Biochemist: One histidine stands out on this target, a SprT-like family protein from the FCB group of bacteria. It opens an HExxH motif, the classic zinc-binding signature of metallopeptidases. The binder is a nanobody, and both chains are numbered sequentially as shown.
The target chain: MNIPSAEYFEVFLDKIYHCKKPFEVKVRDRMPKTRMGSYSPSFYRINIYSKWIVACPLEEIAIHEYAHHIHWTEHEGHRRKGDDRMHGKNFWRIYSALMSNAIRLGLYNDNLIEDIVTK
The starting nanobody: QVQLQESGGGSVQPGGSLTLSCAASGYTDHIISMGWFRQAPGKENEGVAAIRRRNGKTTYADSVKGRFTISRDNAKDTVYLRMNSLKPEDTAIYYCASAVISPETGEFQVYWGQGTQVTVSS

Predicted starting complex, target first:
Amino acid sequence: MNIPSAEYFEVFLDKIYHCKKPFEVKVRDRMPKTRMGSYSPSFYRINIYSKWIVACPLEEIAIHEYAHHIHWTEHEGHRRKGDDRMHGKNFWRIYSALMSNAIRLGLYNDNLIEDIVTK
Amino acid sequence: QVQLQESGGGSVQPGGSLTLSCAASGYTDHIISMGWFRQAPGKENEGVAAIRRRNGKTTYADSVKGRFTISRDNAKDTVYLRMNSLKPEDTAIYYCASAVISPETGEFQVYWGQGTQVTVSS
């Protein structure tokens, strides 16, 4: 299996949505026990744990972590309250919008998400 | 909560075949994929094969392509790994895993089986 570069993911995510705040991607050759990716707000850094590629398309992991970046930097995610708590209602809305946009733009084609969006 | 029950495993000679199975129960509607990982002696855990729940798309590690086949039952809650043409390097503990994304929280969660030993030796 081919593991995309950090630059690939940075371009991929920027094509989906151009965030006002910069971010970086690190592709890490390991598999944490329960996490497929992570976001470090202090560094604006998205981590993708590439050994998860068999179980989940890495693009889906990247979009999930990008939703954290957008939530933190362009919305009220830094407050960590109510609908803006980590993985709260507003995070979910951002994540769903990114996935829908990736599919609409032809940048990501997984029938699971496409089935949800086209209904 | 997802619970995983594994079966299969054992010892075979090179060139032999085994089939592993893994049954999921609990909140299975939120599963996005199920698959198999393995850990060989002295090595890190690696992905072997997975199947996406909704569309049935399969993914294989390069080292097992053409030899291993992942499949599922009609309910999509049980997955099977048919392993043919087994080699000594396939010797490992094989773990079933289930990846879940919560529609309420967006959090990726992974549930693991207890593992089953596969040994390929003459």
What surrounds that histidine?

Structural biologist: It is H64 of the target. In the starting model, F108 of the binder's CDR3 rests against it and against the target's M36, C56 and I61. CDR3 also reaches the target's H87 and Y95, while CDR1 and CDR2 cover V54, A55 and the acidic E60 and D110. Every structure here, and every gain or loss in binding, is a computational estimate, not a measurement.

Biochemist: The first step has two replacements in CDR3: I to L at position 101, where I101 sits against the target's Y95, and T to R at position 105, where T105 only grazes H87. What binding outcome is expected relative to the starting design?

Structural biologist: Likely improved, so this becomes the working design. L101 now touches W92 as well as Y95, the backbone of R105 hydrogen-bonds to H87, and the backbone of P103 gains a hydrogen bond to W92. Leucine is a natural partner for aromatic rings, which may help, but the two replacements can't be credited separately.

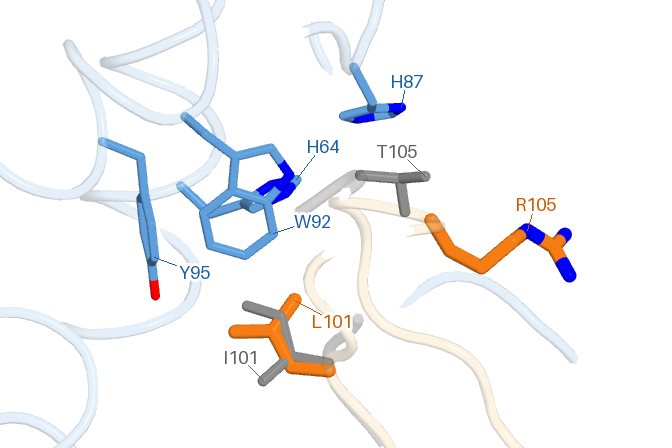
I to L at position 101 and T to R at position 105, near target residues H64, H87, W92 and Y95, with the old side chains gray, the new ones orange and the target's residues blue. Each close-up shows one of several predicted models, with close polar atoms joined by dashes; only those that persist from model to model count as bonds in the text.

Biochemist: Next, A to I at position 50 in CDR2 and A to Q at position 99 in CDR3. A50 lies against the target's V54, A99 against M36. Does the pair tighten or loosen the modelled complex?

Structural biologist: It loosens it, by a large margin, and the working design stays. The model doesn't place either new side chain reliably, so contacts can't explain the result. Polar glutamine may suit M36 poorly, but the isoleucine could equally be at fault.

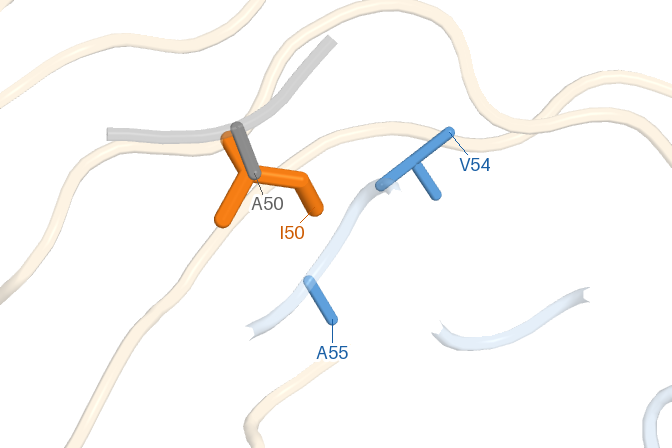
A to I at position 50, near target residues V54 and A55.

Biochemist: Now a single replacement, L to P at position 101, where L101 touches W92 and Y95. In predicted binding, is it an improvement or a regression?

Structural biologist: A regression, so L101 remains. The new contacts aren't resolved with any confidence. Proline has a smaller, more rigid side chain than leucine, and probably offers the two aromatic residues less apolar surface.

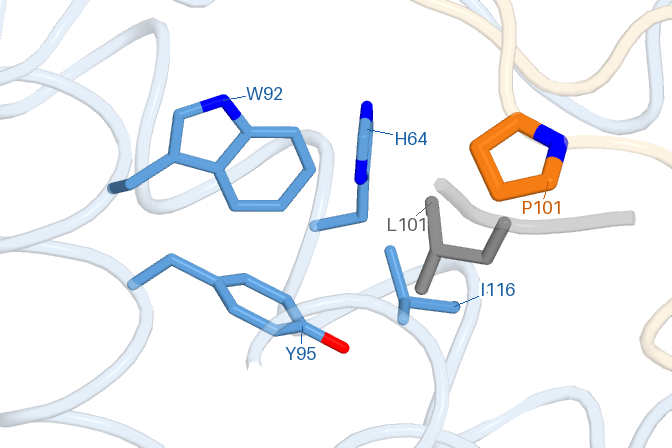
L to P at position 101, near target residues H64, W92, Y95 and I116.

Biochemist: Then T to V at position 59, where T59 touches M1 and V54, together with V to W at position 110, where V110 touches T34, M36 and W52. Do they reduce the predicted affinity?

Structural biologist: Yes, they reduce it, and neither is kept. V59 holds on to V54 but loses M1. W110 keeps M36 and W52 and adds A55, but loses T34. Elsewhere, P103 loses its hydrogen bond to W92, and F108 its contact with C56. The larger tryptophan may disturb its CDR3 neighbors, though the pairing leaves that open.

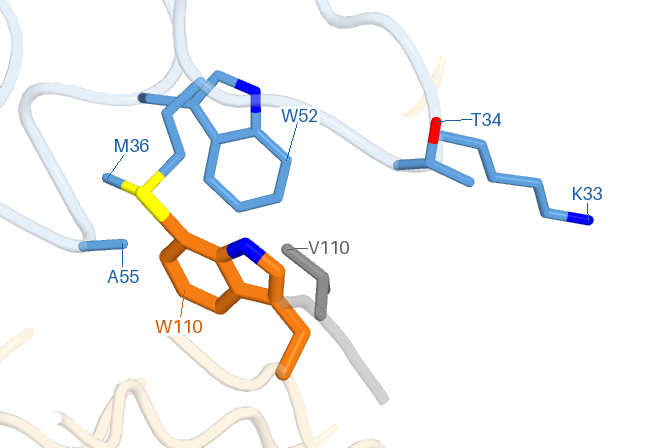
V to W at position 110, near target residues K33, T34, M36, W52 and A55.

Biochemist: Back to the histidine: F to I at position 108, where F108 meets M36, C56, E60, I61 and H64, with P to V at position 103, whose backbone hydrogen-bonds to W92. What outcome is expected?

Structural biologist: Likely impaired relative to the working design, which is unchanged. I108 keeps only M36 and H64, V103 merely grazes H87, and the backbone hydrogen bond from G106 to H64 disappears. Isoleucine lacks the aromatic ring that could stack with a histidine, a plausible part of the loss.

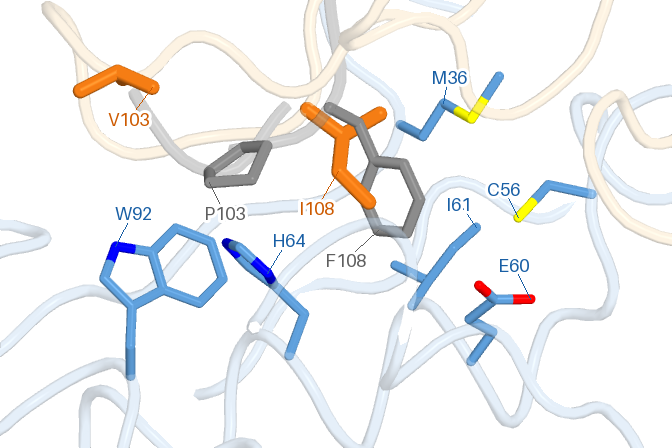
F to I at position 108 and P to V at position 103, near target residues M36, C56, E60, I61, H64 and W92.

Biochemist: The next step has S to V at position 102, where S102 makes slight contact with W92, and V to D at position 110, where V110 rests on T34, M36 and W52. Tighter or looser in the model?

Structural biologist: Much looser, so both original residues stay. Neither new side chain has a dependable modelled position. A likely reason is that aspartate brings a charge to a largely apolar spot beside M36 and W52, but the valine at 102 hasn't been tested apart from it.

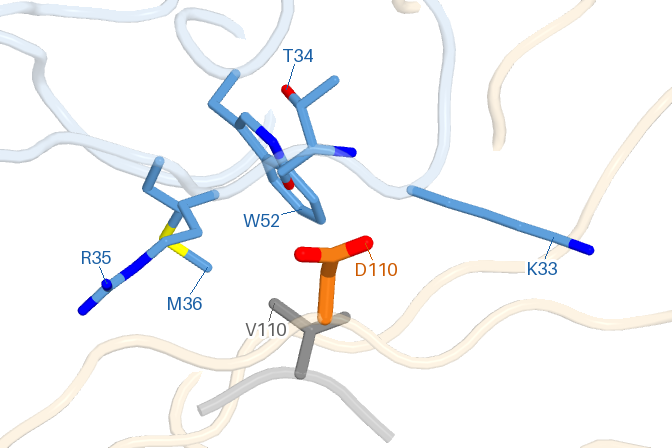
V to D at position 110, near target residues K33, T34, R35, M36 and W52.

Biochemist: What about I to L at position 32 in CDR1, where I32 covers L112, with L to K at position 101, where L101 covers W92 and Y95? Is that an improvement or a regression in predicted binding?

Structural biologist: A regression; the working design stands. The new contacts are too uncertain to read. Losing an apolar side chain at 101 is the likelier problem, since leucine at 32 is still apolar, but that is only an inference.

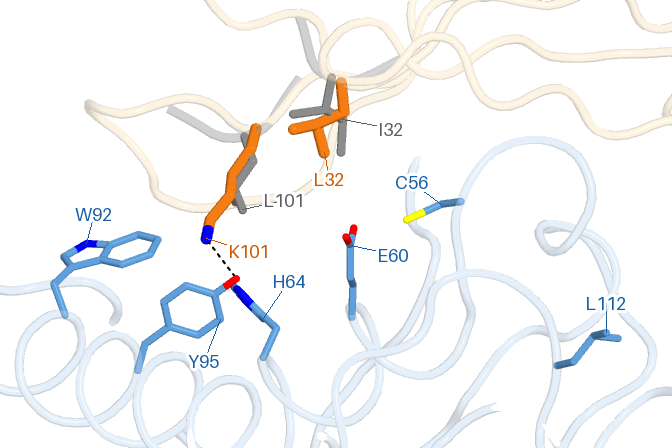
L to K at position 101 and I to L at position 32, near target residues C56, E60, H64, W92, Y95 and L112.

Biochemist: P to R at position 103 comes alone. P103 offers W92 a backbone hydrogen bond. Does the arginine reduce the predicted affinity?

Structural biologist: No, it raises it, and R103 joins the working design. The arginine lies against W92 and K119, and its side chain hydrogen-bonds to the backbone of K119. Arginine is long and often pairs well with an aromatic face, which probably compensates for the lost backbone bond.

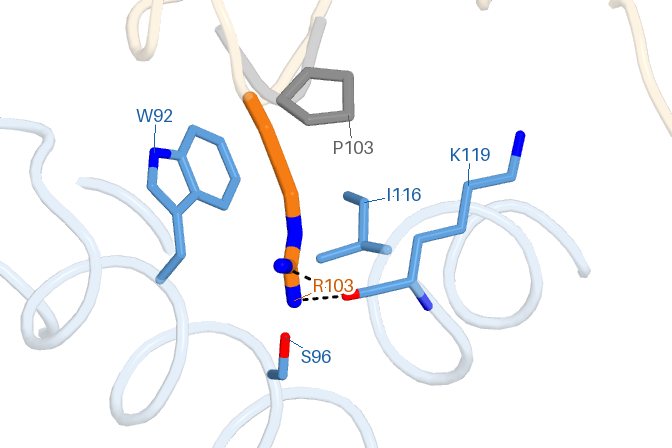
P to R at position 103, near target residues W92, S96, I116 and K119.

Biochemist: Now R to Y at position 103, giving up those contacts with W92 and K119, plus F to L at position 108, where F108 meets M36, C56, I61 and H64. What is the expected outcome?

Structural biologist: Likely impaired, and badly, so neither is adopted. Y103 still covers W92 but no longer reaches K119. L108 keeps M36 and H64 only, and G106 loses its backbone hydrogen bond to H64. Both the arginine's charge and the phenylalanine's ring are gone, and either could matter.

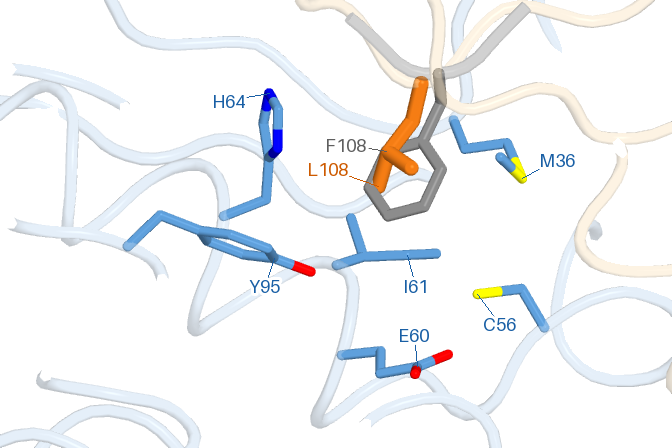
F to L at position 108, near target residues M36, C56, E60, I61, H64 and Y95.

Biochemist: G to D at position 106 is next, also alone. The backbone of G106 hydrogen-bonds to H64 and H87. Does the aspartate tighten or loosen the modelled complex?

Structural biologist: It loosens it, and G106 stays. D106 gains a salt bridge with the target's R85 and touches H87, but both backbone hydrogen bonds are lost, as is E107's contact with H87. The new charge pair apparently doesn't repay those losses.

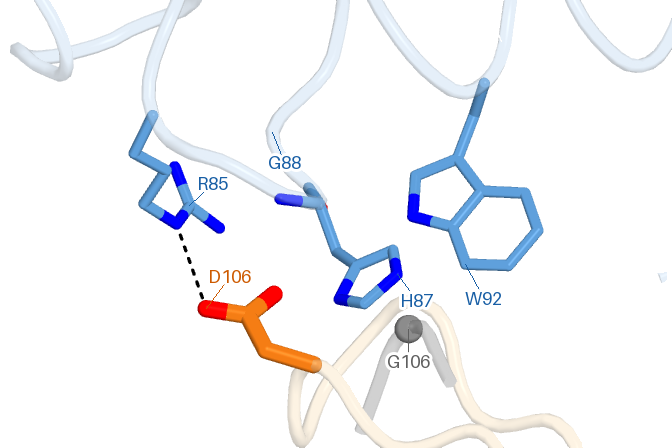
G to D at position 106, near target residues R85, H87, G88 and W92.

Biochemist: Two lysines follow: R to K at position 105, where R105 grazes H87, and F to K at position 108, where F108 meets M36, C56, I61 and H64. Improvement or regression?

Structural biologist: A predicted regression, so the working design carries on unchanged. K105 has no lasting contact, and K108 makes only slight contact with T34. G106 loses its hydrogen bond to H64, and W112 its contact with K33. Lysine can't replace the apolar, aromatic surface of F108, which probably weighs more than the mild change at 105.

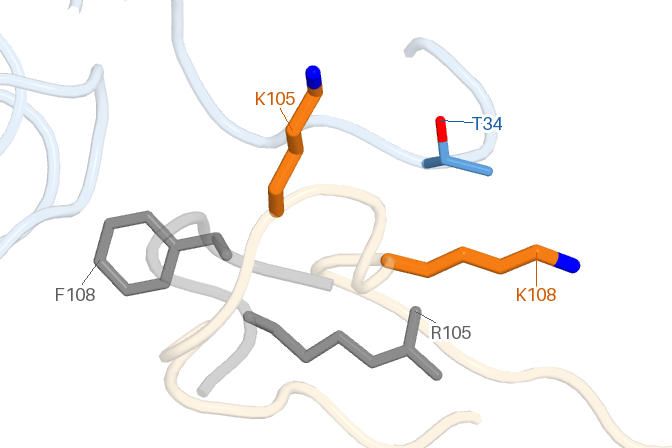
F to K at position 108 and R to K at position 105, near target residue T34, with the old binder laid onto the new pose.

Biochemist: Next, S to K at position 33 and R to P at position 54. The S33 side chain hydrogen-bonds to the backbone of A55; R54 forms salt bridges with E114 and D115 and hydrogen-bonds to the backbone of N111. Is predicted affinity reduced?

Structural biologist: Yes, it falls sharply, and both residues are retained. The model gives no trustworthy view of the new contacts. Proline has no charge to offer E114 and D115, a likely contributor, though the lysine at 33 may share the blame.

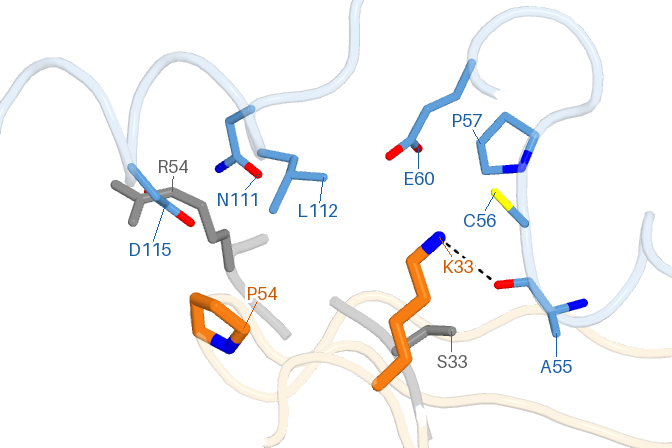
R to P at position 54 and S to K at position 33, near target residues A55, C56, P57, E60, N111, L112 and D115.

Biochemist: Now A to F at position 50, where A50 touches V54, and F to H at position 108, where F108 meets M36, C56, I61 and H64. What outcome is expected?

Structural biologist: Likely improved, so the working design now carries F50 and H108. F50 covers both V54 and A55. H108 keeps M36 and H64 but gives up C56 and I61. There are costs: E107 comes near the like-charged E65, and W112 loses its contacts with K33. The extra apolar cover from F50 may outweigh them, but the pair wasn't split.

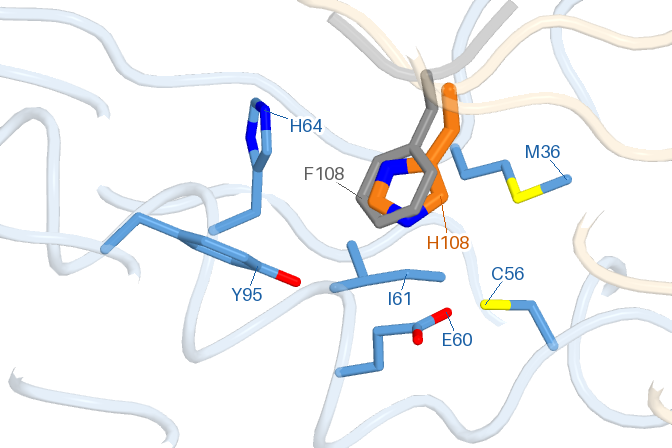
F to H at position 108, near target residues M36, C56, E60, I61, H64 and Y95.

Biochemist: N to D at position 55 is a lone replacement, and N55 only skims D110. Tighter or looser?

Structural biologist: Looser, by prediction, so N55 stays. D55 sits near D110 with the same negative charge, and repulsion is the likely reason. R52 also loses its salt bridge with E60, while small gains, such as A99 against M36, don't rescue the design.

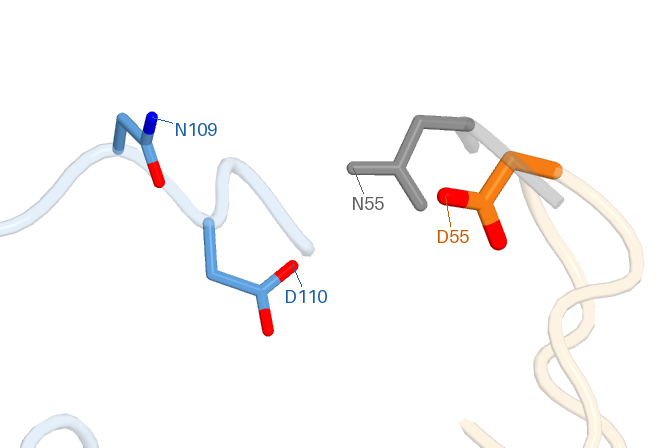
N to D at position 55, near target residues N109 and D110.

Biochemist: R to D at position 52 reverses a charge. R52 rests on P57 and forms salt bridges with E60 and D110. Is this an improvement or a regression in predicted binding?

Structural biologist: A regression, and R52 is kept. D52 finds no stable partner on the target, and I32 loses L112. A negative side chain facing E60 and D110 would be expected to repel where arginine attracts.

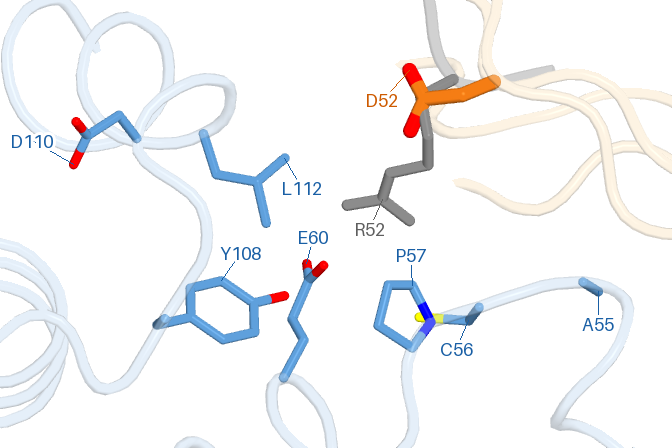
R to D at position 52, near target residues A55, C56, P57, E60, Y108, D110 and L112.

Biochemist: Try R to I at position 52, giving up those same contacts, with N to K at position 55, where N55 skims D110. Do they reduce the predicted affinity?

Structural biologist: Yes, and the working design is untouched. I52 still covers P57 but can't form the salt bridges, the probable main loss. K55 only brushes E114. T59 gains a side-chain hydrogen bond to the backbone of V54, yet the balance remains unfavorable.

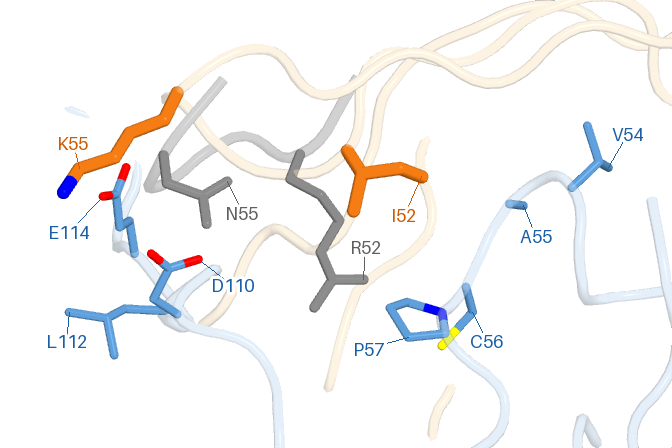
R to I at position 52 and N to K at position 55, near target residues V54, A55, C56, P57, D110, L112 and E114.

Biochemist: F to A at position 50 would undo an earlier change; F50 covers V54 and A55. With it comes R to Y at position 103, where R103 now lies against W92. What is expected?

Structural biologist: Likely much impaired, so F50 and R103 stay. A50 retains only V54. Y103 touches W92 and I116, with a backbone hydrogen bond to W92, so its contacts alone don't explain the drop. The smaller apolar surface at 50 is a plausible part of it.

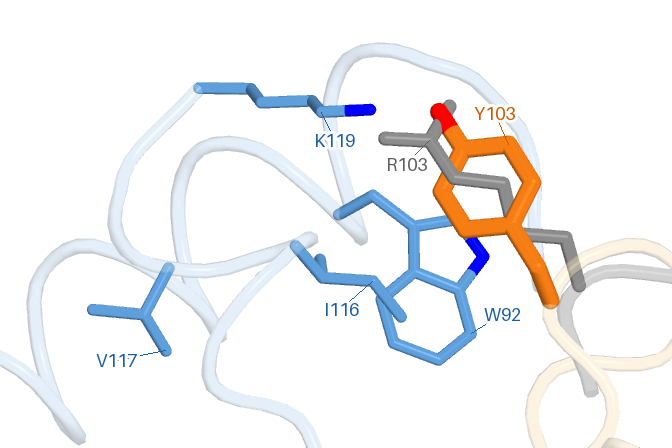
R to Y at position 103, near target residues W92, I116, V117 and K119.

Biochemist: And I to K at position 32, where I32 covers L112, with N to R at position 55, where N55 skims D110? Does the modelled complex tighten or loosen?

Structural biologist: It loosens markedly, and neither is accepted. K32 forms a salt bridge with E60, R55 touches N111, and R105 regains its backbone hydrogen bond to H87. Those gains look favorable, so the contacts don't fully explain the result; the lost apolar cover on L112 may contribute.

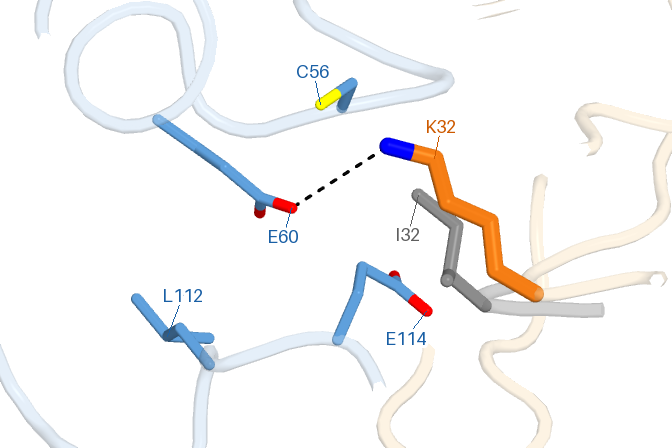
I to K at position 32, near target residues C56, E60, L112 and E114.

Biochemist: So which design stands as the overall best?

Structural biologist: The one that gained F50 and H108, which also carries L101, R103 and R105. It is predicted to bind far better than the start, with moderate confidence in its interface. Whether it really binds is unknown.
The final nanobody: QVQLQESGGGSVQPGGSLTLSCAASGYTDHIISMGWFRQAPGKENEGVAFIRRRNGKTTYADSVKGRFTISRDNAKDTVYLRMNSLKPEDTAIYYCASAVLSRERGEHQVYWGQGTQVTVSS

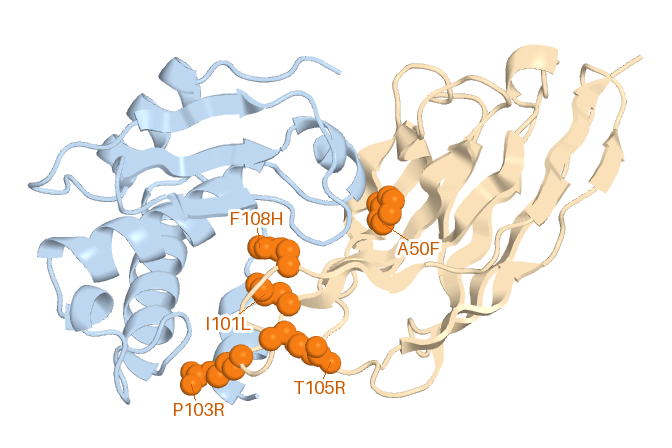
The whole final complex, with the target pale blue, the binder pale orange, and the side chains that differ from the start shown as orange spheres.

Biochemist: What, then, does this target want from a binder?

Structural biologist: In CDR2, the predictions favor arginine at 52, facing E60 and D110: both aspartate and isoleucine do worse there. They also favor keeping R54 near D115, and avoiding aspartate at 55 beside D110. Phenylalanine at 50 looks useful over V54 and A55, but it was only tried in company, and isoleucine there came with a poor result, so being apolar may not be enough.

In CDR3, position 101 wants an apolar side chain, preferably leucine, against W92 and I116; proline alone weakens it. Arginine at 103 is favored over proline, and tyrosine fared badly in both of its pairings. G106 should stay, because its backbone serves H64 and H87. At 108, next to H64, an aromatic ring seems best: phenylalanine and histidine appear in the better designs, while isoleucine, leucine and lysine all came with losses. V110 is best left alone beside W52, with aspartate the riskier change.

In CDR1, I32 over L112 and S33 at A55 are safest kept, though their replacements were never tested singly. The framework contacts, such as E44 with K51 and F37 with M31, W52 and A55, were never varied, so their importance is only presumed. Broadly, the predictions favor positive charge toward the acidic patch, apolar or aromatic cover elsewhere, and caution about trading an established contact for a new salt bridge.